Interviewer: Our target is HypA, a hydrogenase maturation factor from the PVC group of bacteria, and the binder is a nanobody. These are the two chains we start from.
Target sequence: MHEMSIAIEIVHQAERIAREHQASRVDEIEVEVGVMQQVVHEALHLAFEAAVEQTWLQGVKLRITEEPLAAICDDCQNTFTPQIDCFVCPRCGQANARITAGDQILLKSMVCQTPEETAES
Starting nanobody: QVQLQESGGGLVQAGGSLRLSCAAAGRVLGILLMGWFRQAPGKEREFVGTMFWNVGSTYYADSVKGRFIISRDNAKNTVYLQMNSLKPEDTAVYYCAAIAREAGAPQSRIYWGQGTQVTVSS

Modelled complex:
Amino acid sequence: MHEMSIAIEIVHQAERIAREHQASRVDEIEVEVGVMQQVVHEALHLAFEAAVEQTWLQGVKLRITEEPLAAICDDCQNTFTPQIDCFVCPRCGQANARITAGDQILLKSMVCQTPEETAES
Amino acid sequence: QVQLQESGGGLVQAGGSLRLSCAAAGRVLGILLMGWFRQAPGKEREFVGTMFWNVGSTYYADSVKGRFIISRDNAKNTVYLQMNSLKPEDTAVYYCAAIAREAGAPQSRIYWGQGTQVTVSS
Repeated sequence: MHEMSIAIEIVHQAERIAREHQASRVDEIEVEVGVMQQVVHEALHLAFEAAVEQTWLQGVKLRITEEPLAAICDDCQNTFTPQIDCFVCPRCGQANARITAGDQILLKSMVCQTPEETAES
Repeated sequence: QVQLQESGGGLVQAGGSLRLSCAAAGRVLGILLMGWFRQAPGKEREFVGTMFWNVGSTYYADSVKGRFIISRDNAKNTVYLQMNSLKPEDTAVYYCAAIAREAGAPQSRIYWGQGTQVTVSS
């Protein structure tokens, strides 16, 4: 399932980052989802909840935002947003463009606690 | 380097059918979207329809809804356009387009095929 694969990848990245920073707990994860991924936000929330179940990340808050599509024309360097019904550069009419945003899923931020903040119990 | 190769164009009578194919050749790491545009003589290139590759959702121009069907073969990196109930107004050069990533490239790109002619006679 598309959203479950995404959720598993988010968990792997969050665990890696949390270990690198020696976090004792992760309170919130913000994920930026490129529009080209065609993610249903409710399905991703459910998949993420399942993916963290019975892990030390269980109960972490997931916040999802969408990233719009962006491209740059390699012929004239114009930055534009390709539309589903229009893929050519609006300035020069050429079809030679790179996607600069909206094609990926990015872990944008994490709110963590560290051992220094958990001195009790 | 990813290249798109269209095929299946030709001459057909009004009311007839044609099926176009477009294969993404080369070192394709992943396809995000593939679709079809067309350009009639003296007119601007217009949208026909696209498919988001992973989920399979399709979107069509109003002028072709119900007559044209997009499908795919994931193993061949190929998108198809089944054109039914063809009209003389459907006469155009049909172009394949894709948003895809080449193996080893840091970013996705927009790719276009060279086009295939479809002619619908009365």
Residues are counted straight along each chain, so the nanobody numbers don't follow an antibody scheme. How does the starting design sit?

Designer: First, a caution: the structures and the effects on binding described here are all computed by a prediction model, and none is measured in a laboratory. In the model, all three CDR loops and part of the framework touch the target. CDR3 lies along a target strand, with backbone hydrogen bonds from the binder's Ser108 to the target's Ile99 and from the binder's Ile110 to the target's Ala97. The centre is greasy: binder residues Leu32, Leu33, Phe52 and Ile99 gather around the target's Met36, Ile84 and Phe87. Near the rim, the binder's Arg109 forms a salt bridge with the target's Asp74.

Interviewer: The first candidate carries S108H + R109Y, both in CDR3. What do the old residues do?

Designer: Besides its backbone pairing, Ser108 packs against the target's Ile99 and hydrogen-bonds to Asp103. Arg109 has its salt bridge to Asp74, a hydrogen bond to Asn96, and a packing contact with the target's Arg98, whose like charge sits close by. In silico, the pair performs about level with the baseline, which stays as it is. His108 keeps the old contacts and adds packing on Asp103, while Tyr109 keeps only the packing on Arg98. Gains and losses may roughly cancel, though the pair can't show which mutation does what.

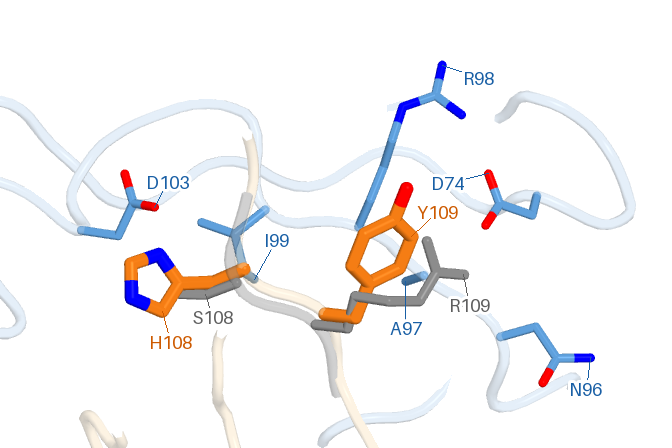
S108H + R109Y, with the old side chains in gray, the new ones in orange, and target residues including Asp74, Arg98, Ile99 and Asp103 in blue. The close-ups each come from a single predicted structure, whose polar contacts are dashed; the description keeps to bonds found in a majority of the models.

Interviewer: Now R109Y alone, on that same baseline.

Designer: The arginine again starts with its Asp74 salt bridge, its Asn96 hydrogen bond and its uneasy place beside the target's Arg98. Swapping it makes no real difference to predicted binding, and the baseline stands. Tyr109 loses both polar contacts but still packs on Arg98, where the binder's Gln107 now packs too. A plausible reading is that a broad aromatic ring next to Arg98 makes up for the lost charge pairing.

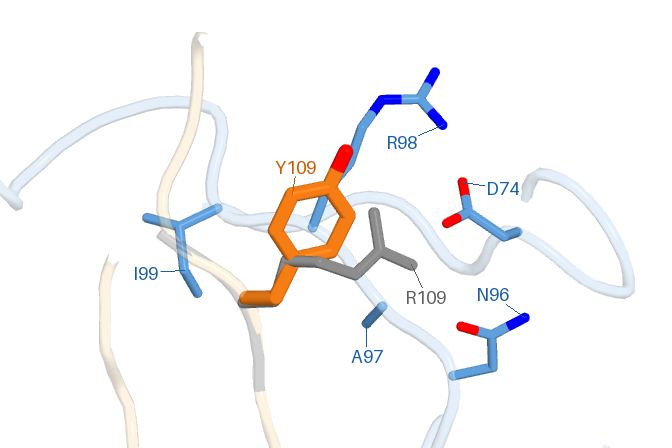
R109Y, shown with target residues Asp74, Asn96, Arg98 and Ile99.

Interviewer: Next, S108R by itself.

Designer: Ser108 is the small residue that pairs with the target's Ile99 and hydrogen-bonds to Asp103. With arginine there, the candidate outperforms the baseline in silico and replaces it, so S108R is carried forward. The backbone pairing survives, and the longer side chain forms a salt bridge with Asp103 plus a hydrogen bond to that residue's backbone. The binder's Leu33 loses its packing on Met36, while Thr50 gains a contact with Ile84. The likely benefit is a positive charge meeting a negative one.

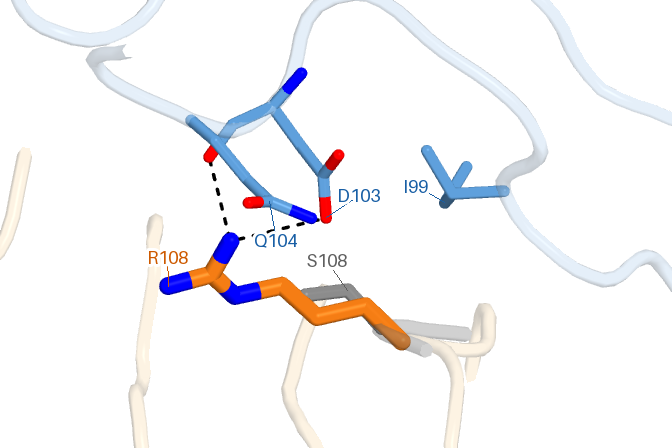
S108R, shown with target residues Ile99, Asp103 and Gln104.

Interviewer: The baseline now has Arg108. What about R108H?

Designer: It puts the Asp103 salt bridge at stake, along with the hydrogen bond to that residue's backbone. This candidate is predicted to bind worse, and Arg108 stays. His108 still packs on Ile99 and Asp103 and hydrogen-bonds to Asp103, and Leu32 and Leu33 even pick up contacts with Asp103 and Met36. What goes missing is the salt bridge; histidine is mostly uncharged near neutral pH, which probably matters here.

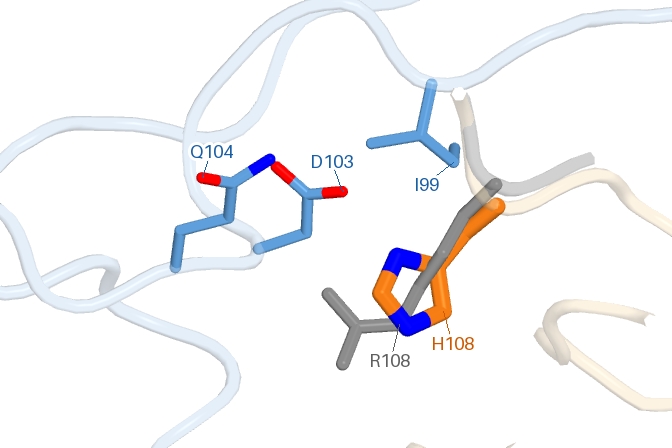
R108H, shown with target residues Ile99, Asp103 and Gln104.

Interviewer: Then a pair across two loops: F52W in CDR2 + R109Y in CDR3.

Designer: Phe52 packs against the target's Met36, Gln38 and Ile84. Arg109, in this baseline, holds its salt bridge to Asp74 and packs on Arg98. Together the mutations underperform by a wide margin in silico, and neither is kept. The model can't place this candidate with confidence, so there are no new contacts to interpret. The larger tryptophan may not fit where phenylalanine does, but this pair alone can't settle that.

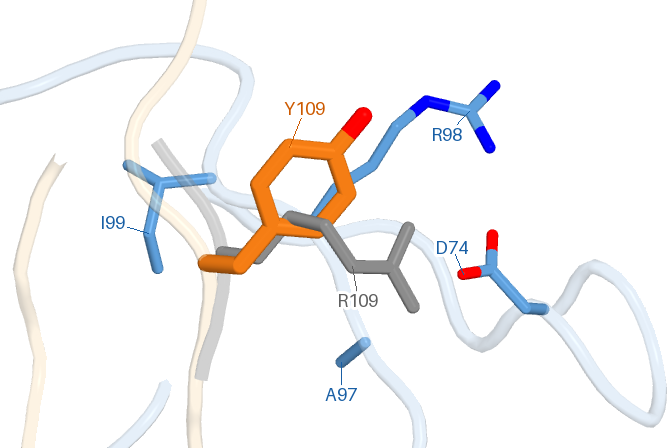
The R109Y part of the double mutation, shown with target residues Asp74, Ala97, Arg98 and Ile99.

Interviewer: Does R109Y on its own, now alongside Arg108, help to separate them?

Designer: It does. The residue being replaced is the same arginine, bridging to Asp74 and packing on Arg98. Predicted binding is essentially unchanged, and the baseline keeps Arg109. Tyr109 hydrogen-bonds to Asp74 and packs on Asp74, Ala97 and Arg98, so it seems to replace the lost charge with polar and aromatic contact. Since this mutation is neutral alone, suspicion for the previous collapse falls on F52W.

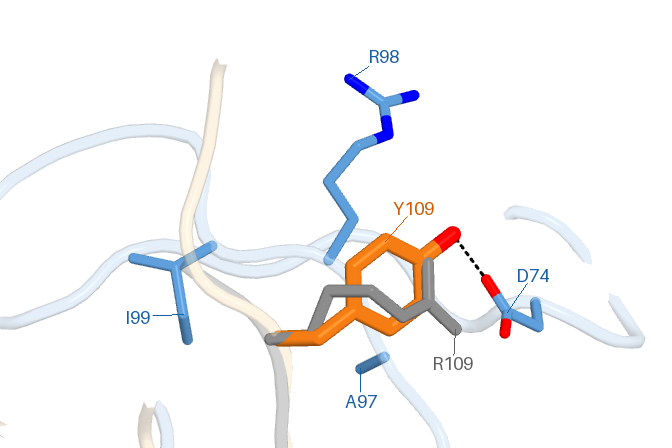
R109Y beside Arg108, shown with target residues Asp74, Ala97, Arg98 and Ile99.

Interviewer: And R109N, at the same position?

Designer: Here too, the Asp74 salt bridge and the packing on Arg98 are in play. Asparagine makes the candidate underperform the baseline, which is retained. Asn109 still packs on Arg98 but has no predicted contact with Asp74. It offers neither arginine's charge nor tyrosine's large ring, which may be why it falls short where tyrosine holds level.

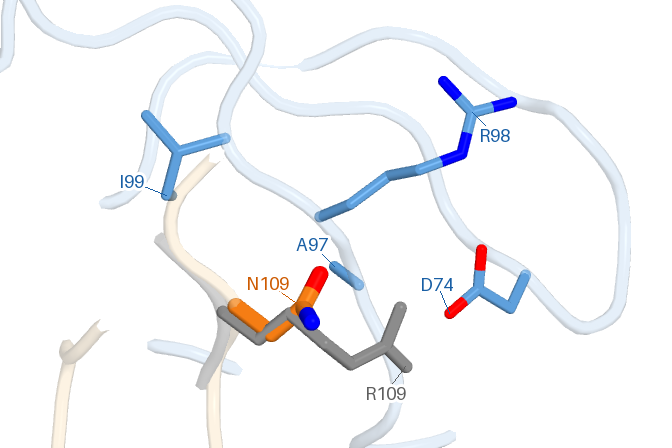
R109N, shown with target residues Asp74, Ala97, Arg98 and Ile99.

Interviewer: Back to CDR2, with F52K.

Designer: Phe52 is the aromatic residue resting on Met36, Gln38 and Ile84. Replacing it with lysine is predicted to bind far worse, so the phenylalanine remains. Once more the model finds no placement it trusts, and new contacts can't be read. A charged side chain is a poor match for the greasy surface of Met36 and Ile84, which is the probable reason.

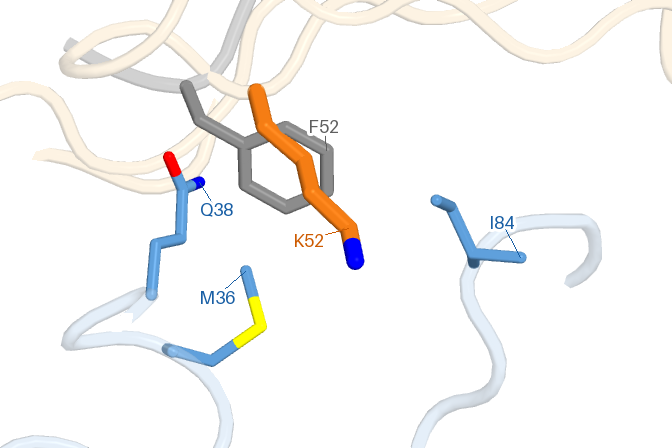
F52K, shown with target residues Met36, Gln38 and Ile84.

Interviewer: Position 108 again, this time R108Y.

Designer: Arg108 brings the salt bridge and the backbone hydrogen bond at Asp103, plus packing on Ile99. The tyrosine version underperforms in silico, and the baseline is unchanged. Tyr108 keeps the strand pairing and packs on both Ile99 and Asp103, but makes no polar contact with the aspartate. Elsewhere, Leu32, Leu33 and Tyr59 gain contacts with Asp103, Met36 and Gln38. Those apparently don't repay the lost charge pairing.

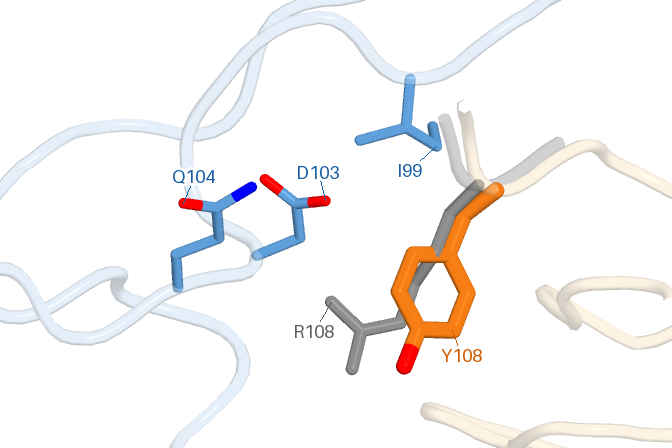
R108Y, shown with target residues Ile99, Asp103 and Gln104.

Interviewer: What about R108N?

Designer: The same arginine contacts are at risk. Asparagine, too, is predicted to bind worse and is not carried forward. Asn108 retains the strand pairing and a hydrogen bond to Asp103, but it loses the salt bridge and the packing on that residue. The binder's Trp112 also drops a hydrogen bond to the backbone of Ala95. A short, neutral side chain seems a weak partner for an acidic one.

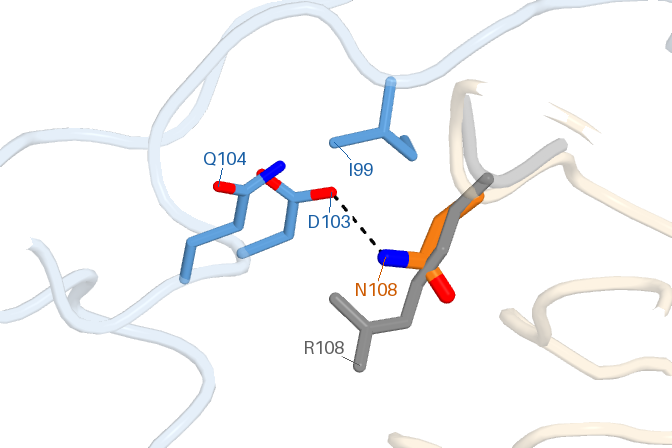
R108N, shown with target residues Ile99, Asp103 and Gln104.

Interviewer: Now N54R, in CDR2.

Designer: Asn54 does little, only grazing the target's His2 and Gln37. With arginine in its place, the candidate is predicted to bind better and becomes the baseline, now with Arg54 and Arg108. Arg54 forms a salt bridge with Glu3, hydrogen-bonds to the backbone of Gln37 and Gln38, and packs on Ile105. Long reach and positive charge suit this acidic, polar edge, as far as the model can tell.

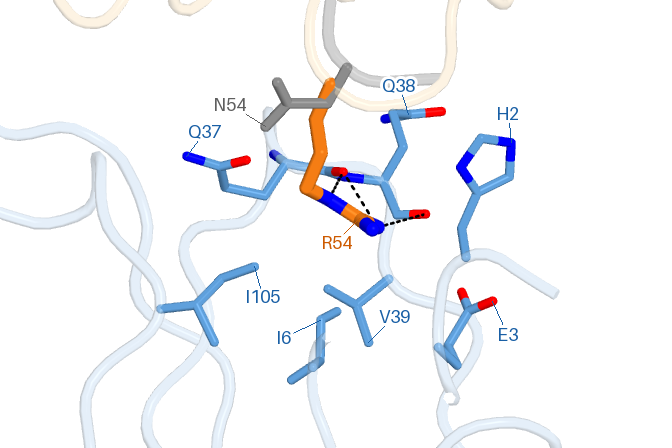
N54R, shown with target residues Glu3, Gln37, Gln38 and Ile105, among others.

Interviewer: F52M is a milder change than the earlier ones at that position. How does it do?

Designer: Phe52 still sits on Met36, Gln38 and Ile84. Methionine underperforms the baseline, so phenylalanine stays. Oddly, Met52 packs on the same three residues, and the shifts around it are mixed, so the contacts don't explain the drop. Losing the aromatic ring is one possible cause.

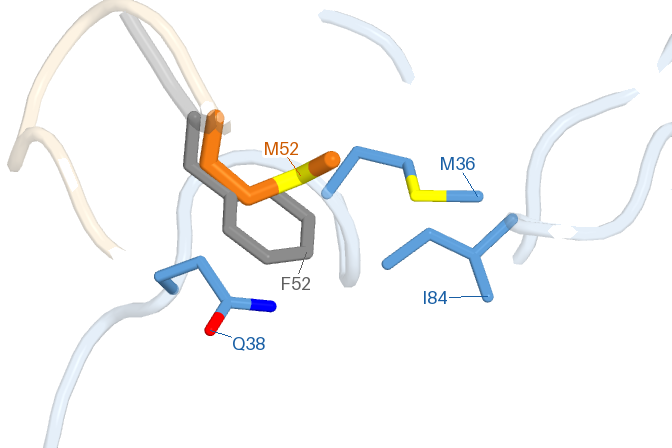
F52M, shown with target residues Met36, Gln38 and Ile84.

Interviewer: Next a CDR1 pair, L32F + L33N.

Designer: Leu32 packs on Met36, Gln37 and Asp103; Leu33 packs on Met36 and Phe87. The double mutant is predicted to bind far worse, and both leucines stay. Phe32 now packs on Met36 and Gln38, while Asn33 makes only slight contact with Ile84 and Phe87. Phe52 loses its packing on Met36 and Gln38, and Arg108 its hydrogen bond to the backbone of Asp103. Polar asparagine looks out of place among greasy neighbours, but the two mutations can't be judged separately.

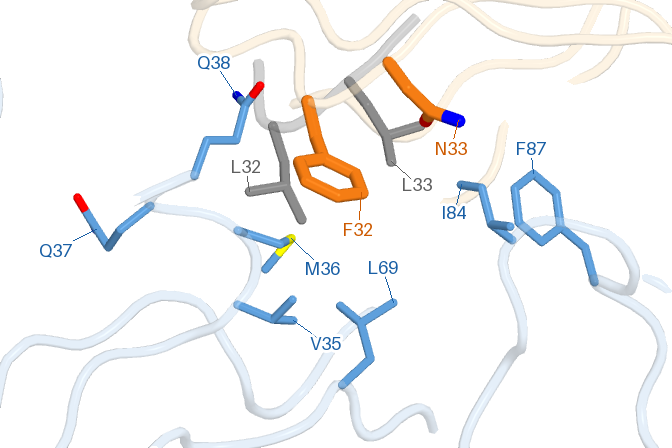
L32F + L33N, shown with target residues Met36, Gln38, Ile84 and Phe87, among others.

Interviewer: And in CDR3, I99E + R109K?

Designer: The binder's Ile99 packs on the target's Phe87 and its Ile99. Arg109 bridges to Asp74, hydrogen-bonds to Asn96 and packs on Arg98. This pair falls far behind the baseline in silico and is dropped. No reliable placement emerges, so the contacts can't say why. Putting an acid against a greasy patch is the likelier problem, since lysine at least keeps the positive charge, but R109K isn't tested alone.

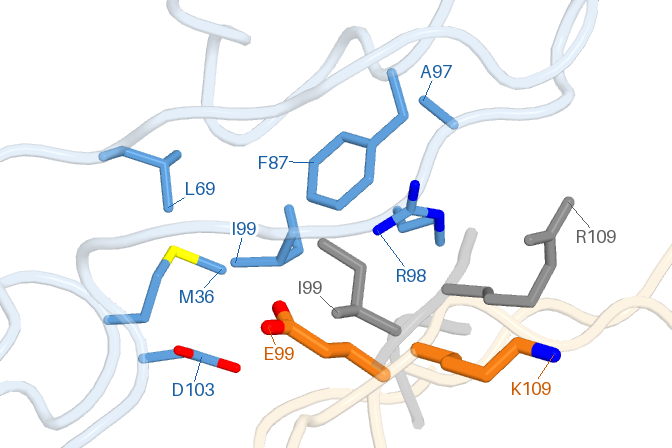
I99E + R109K, shown with target residues Phe87, Arg98, Ile99 and Asp103, among others.

Interviewer: Then L33Y in CDR1 + S57N in CDR2.

Designer: Leu33 packs on Met36 and Phe87, and Ser57 makes only light contact with Gln38. The pair outperforms the baseline in silico, so both mutations are carried forward. Tyr33 keeps its greasy contacts, adds packing on Ile84 and hydrogen-bonds to that residue's backbone. Asn57 packs on Gln38 and hydrogen-bonds to it. Arg109 gives up its hydrogen bond to Asn96, yet no longer crowds the target's Arg98. An aromatic ring with a polar end fits the first site well, though the gain can't be divided between the two mutations.

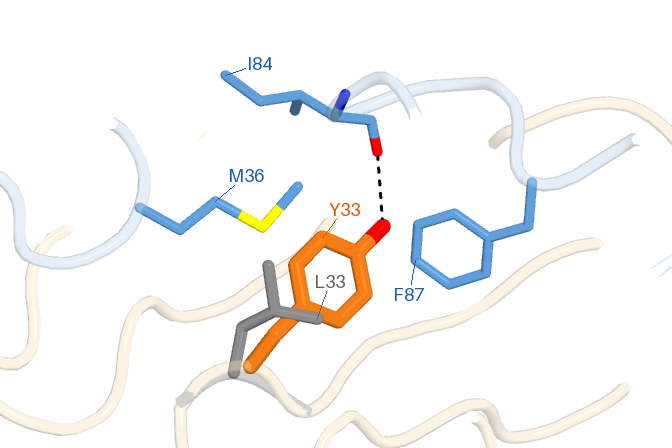
L33Y, shown with target residues Met36, Ile84 and Phe87.

Interviewer: So where does the design end up?

Designer: The last baseline is the best design overall. It differs from the start by L33Y + N54R + S57N + S108R, is predicted to bind far better than the start, and has a confidently modelled interface.
Final nanobody: QVQLQESGGGLVQAGGSLRLSCAAAGRVLGILYMGWFRQAPGKEREFVGTMFWRVGNTYYADSVKGRFIISRDNAKNTVYLQMNSLKPEDTAVYYCAAIAREAGAPQRRIYWGQGTQVTVSS

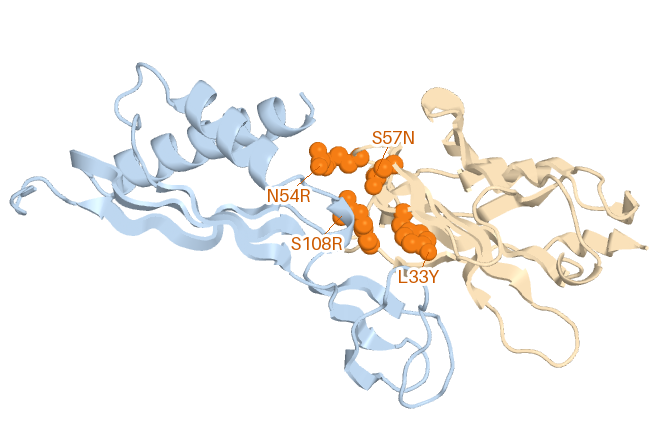
The whole final complex, with the target in pale blue, the binder in pale orange, and the side chains that differ from the start as orange spheres.

Interviewer: What does this target want from a binder?

Designer: The predictions favor a greasy, aromatic centre ringed by well-placed positive charges. At the centre, position 52 wants phenylalanine against Met36, Gln38 and Ile84: methionine does worse, lysine much worse, and tryptophan looks poor too, judging from a pair whose other mutation is neutral alone. Position 33 seems to suit tyrosine, and asparagine looks risky, though each is seen only in a pair. Binder Ile99 is best left greasy; the evidence against glutamate there also comes from a pair.

Around the edge, position 108 favors arginine facing Asp103, ahead of serine, histidine, tyrosine and asparagine. Position 54 favors arginine reaching Glu3. Position 109 is more tolerant: arginine and tyrosine are about equal, while asparagine is worse. Asparagine at 57 may help through Gln38, but its share is unproven.

What to avoid, then, is charge in the greasy centre, and short or neutral side chains where an aspartate can be paired with arginine, unless, as with tyrosine at 109, the replacement finds other contacts.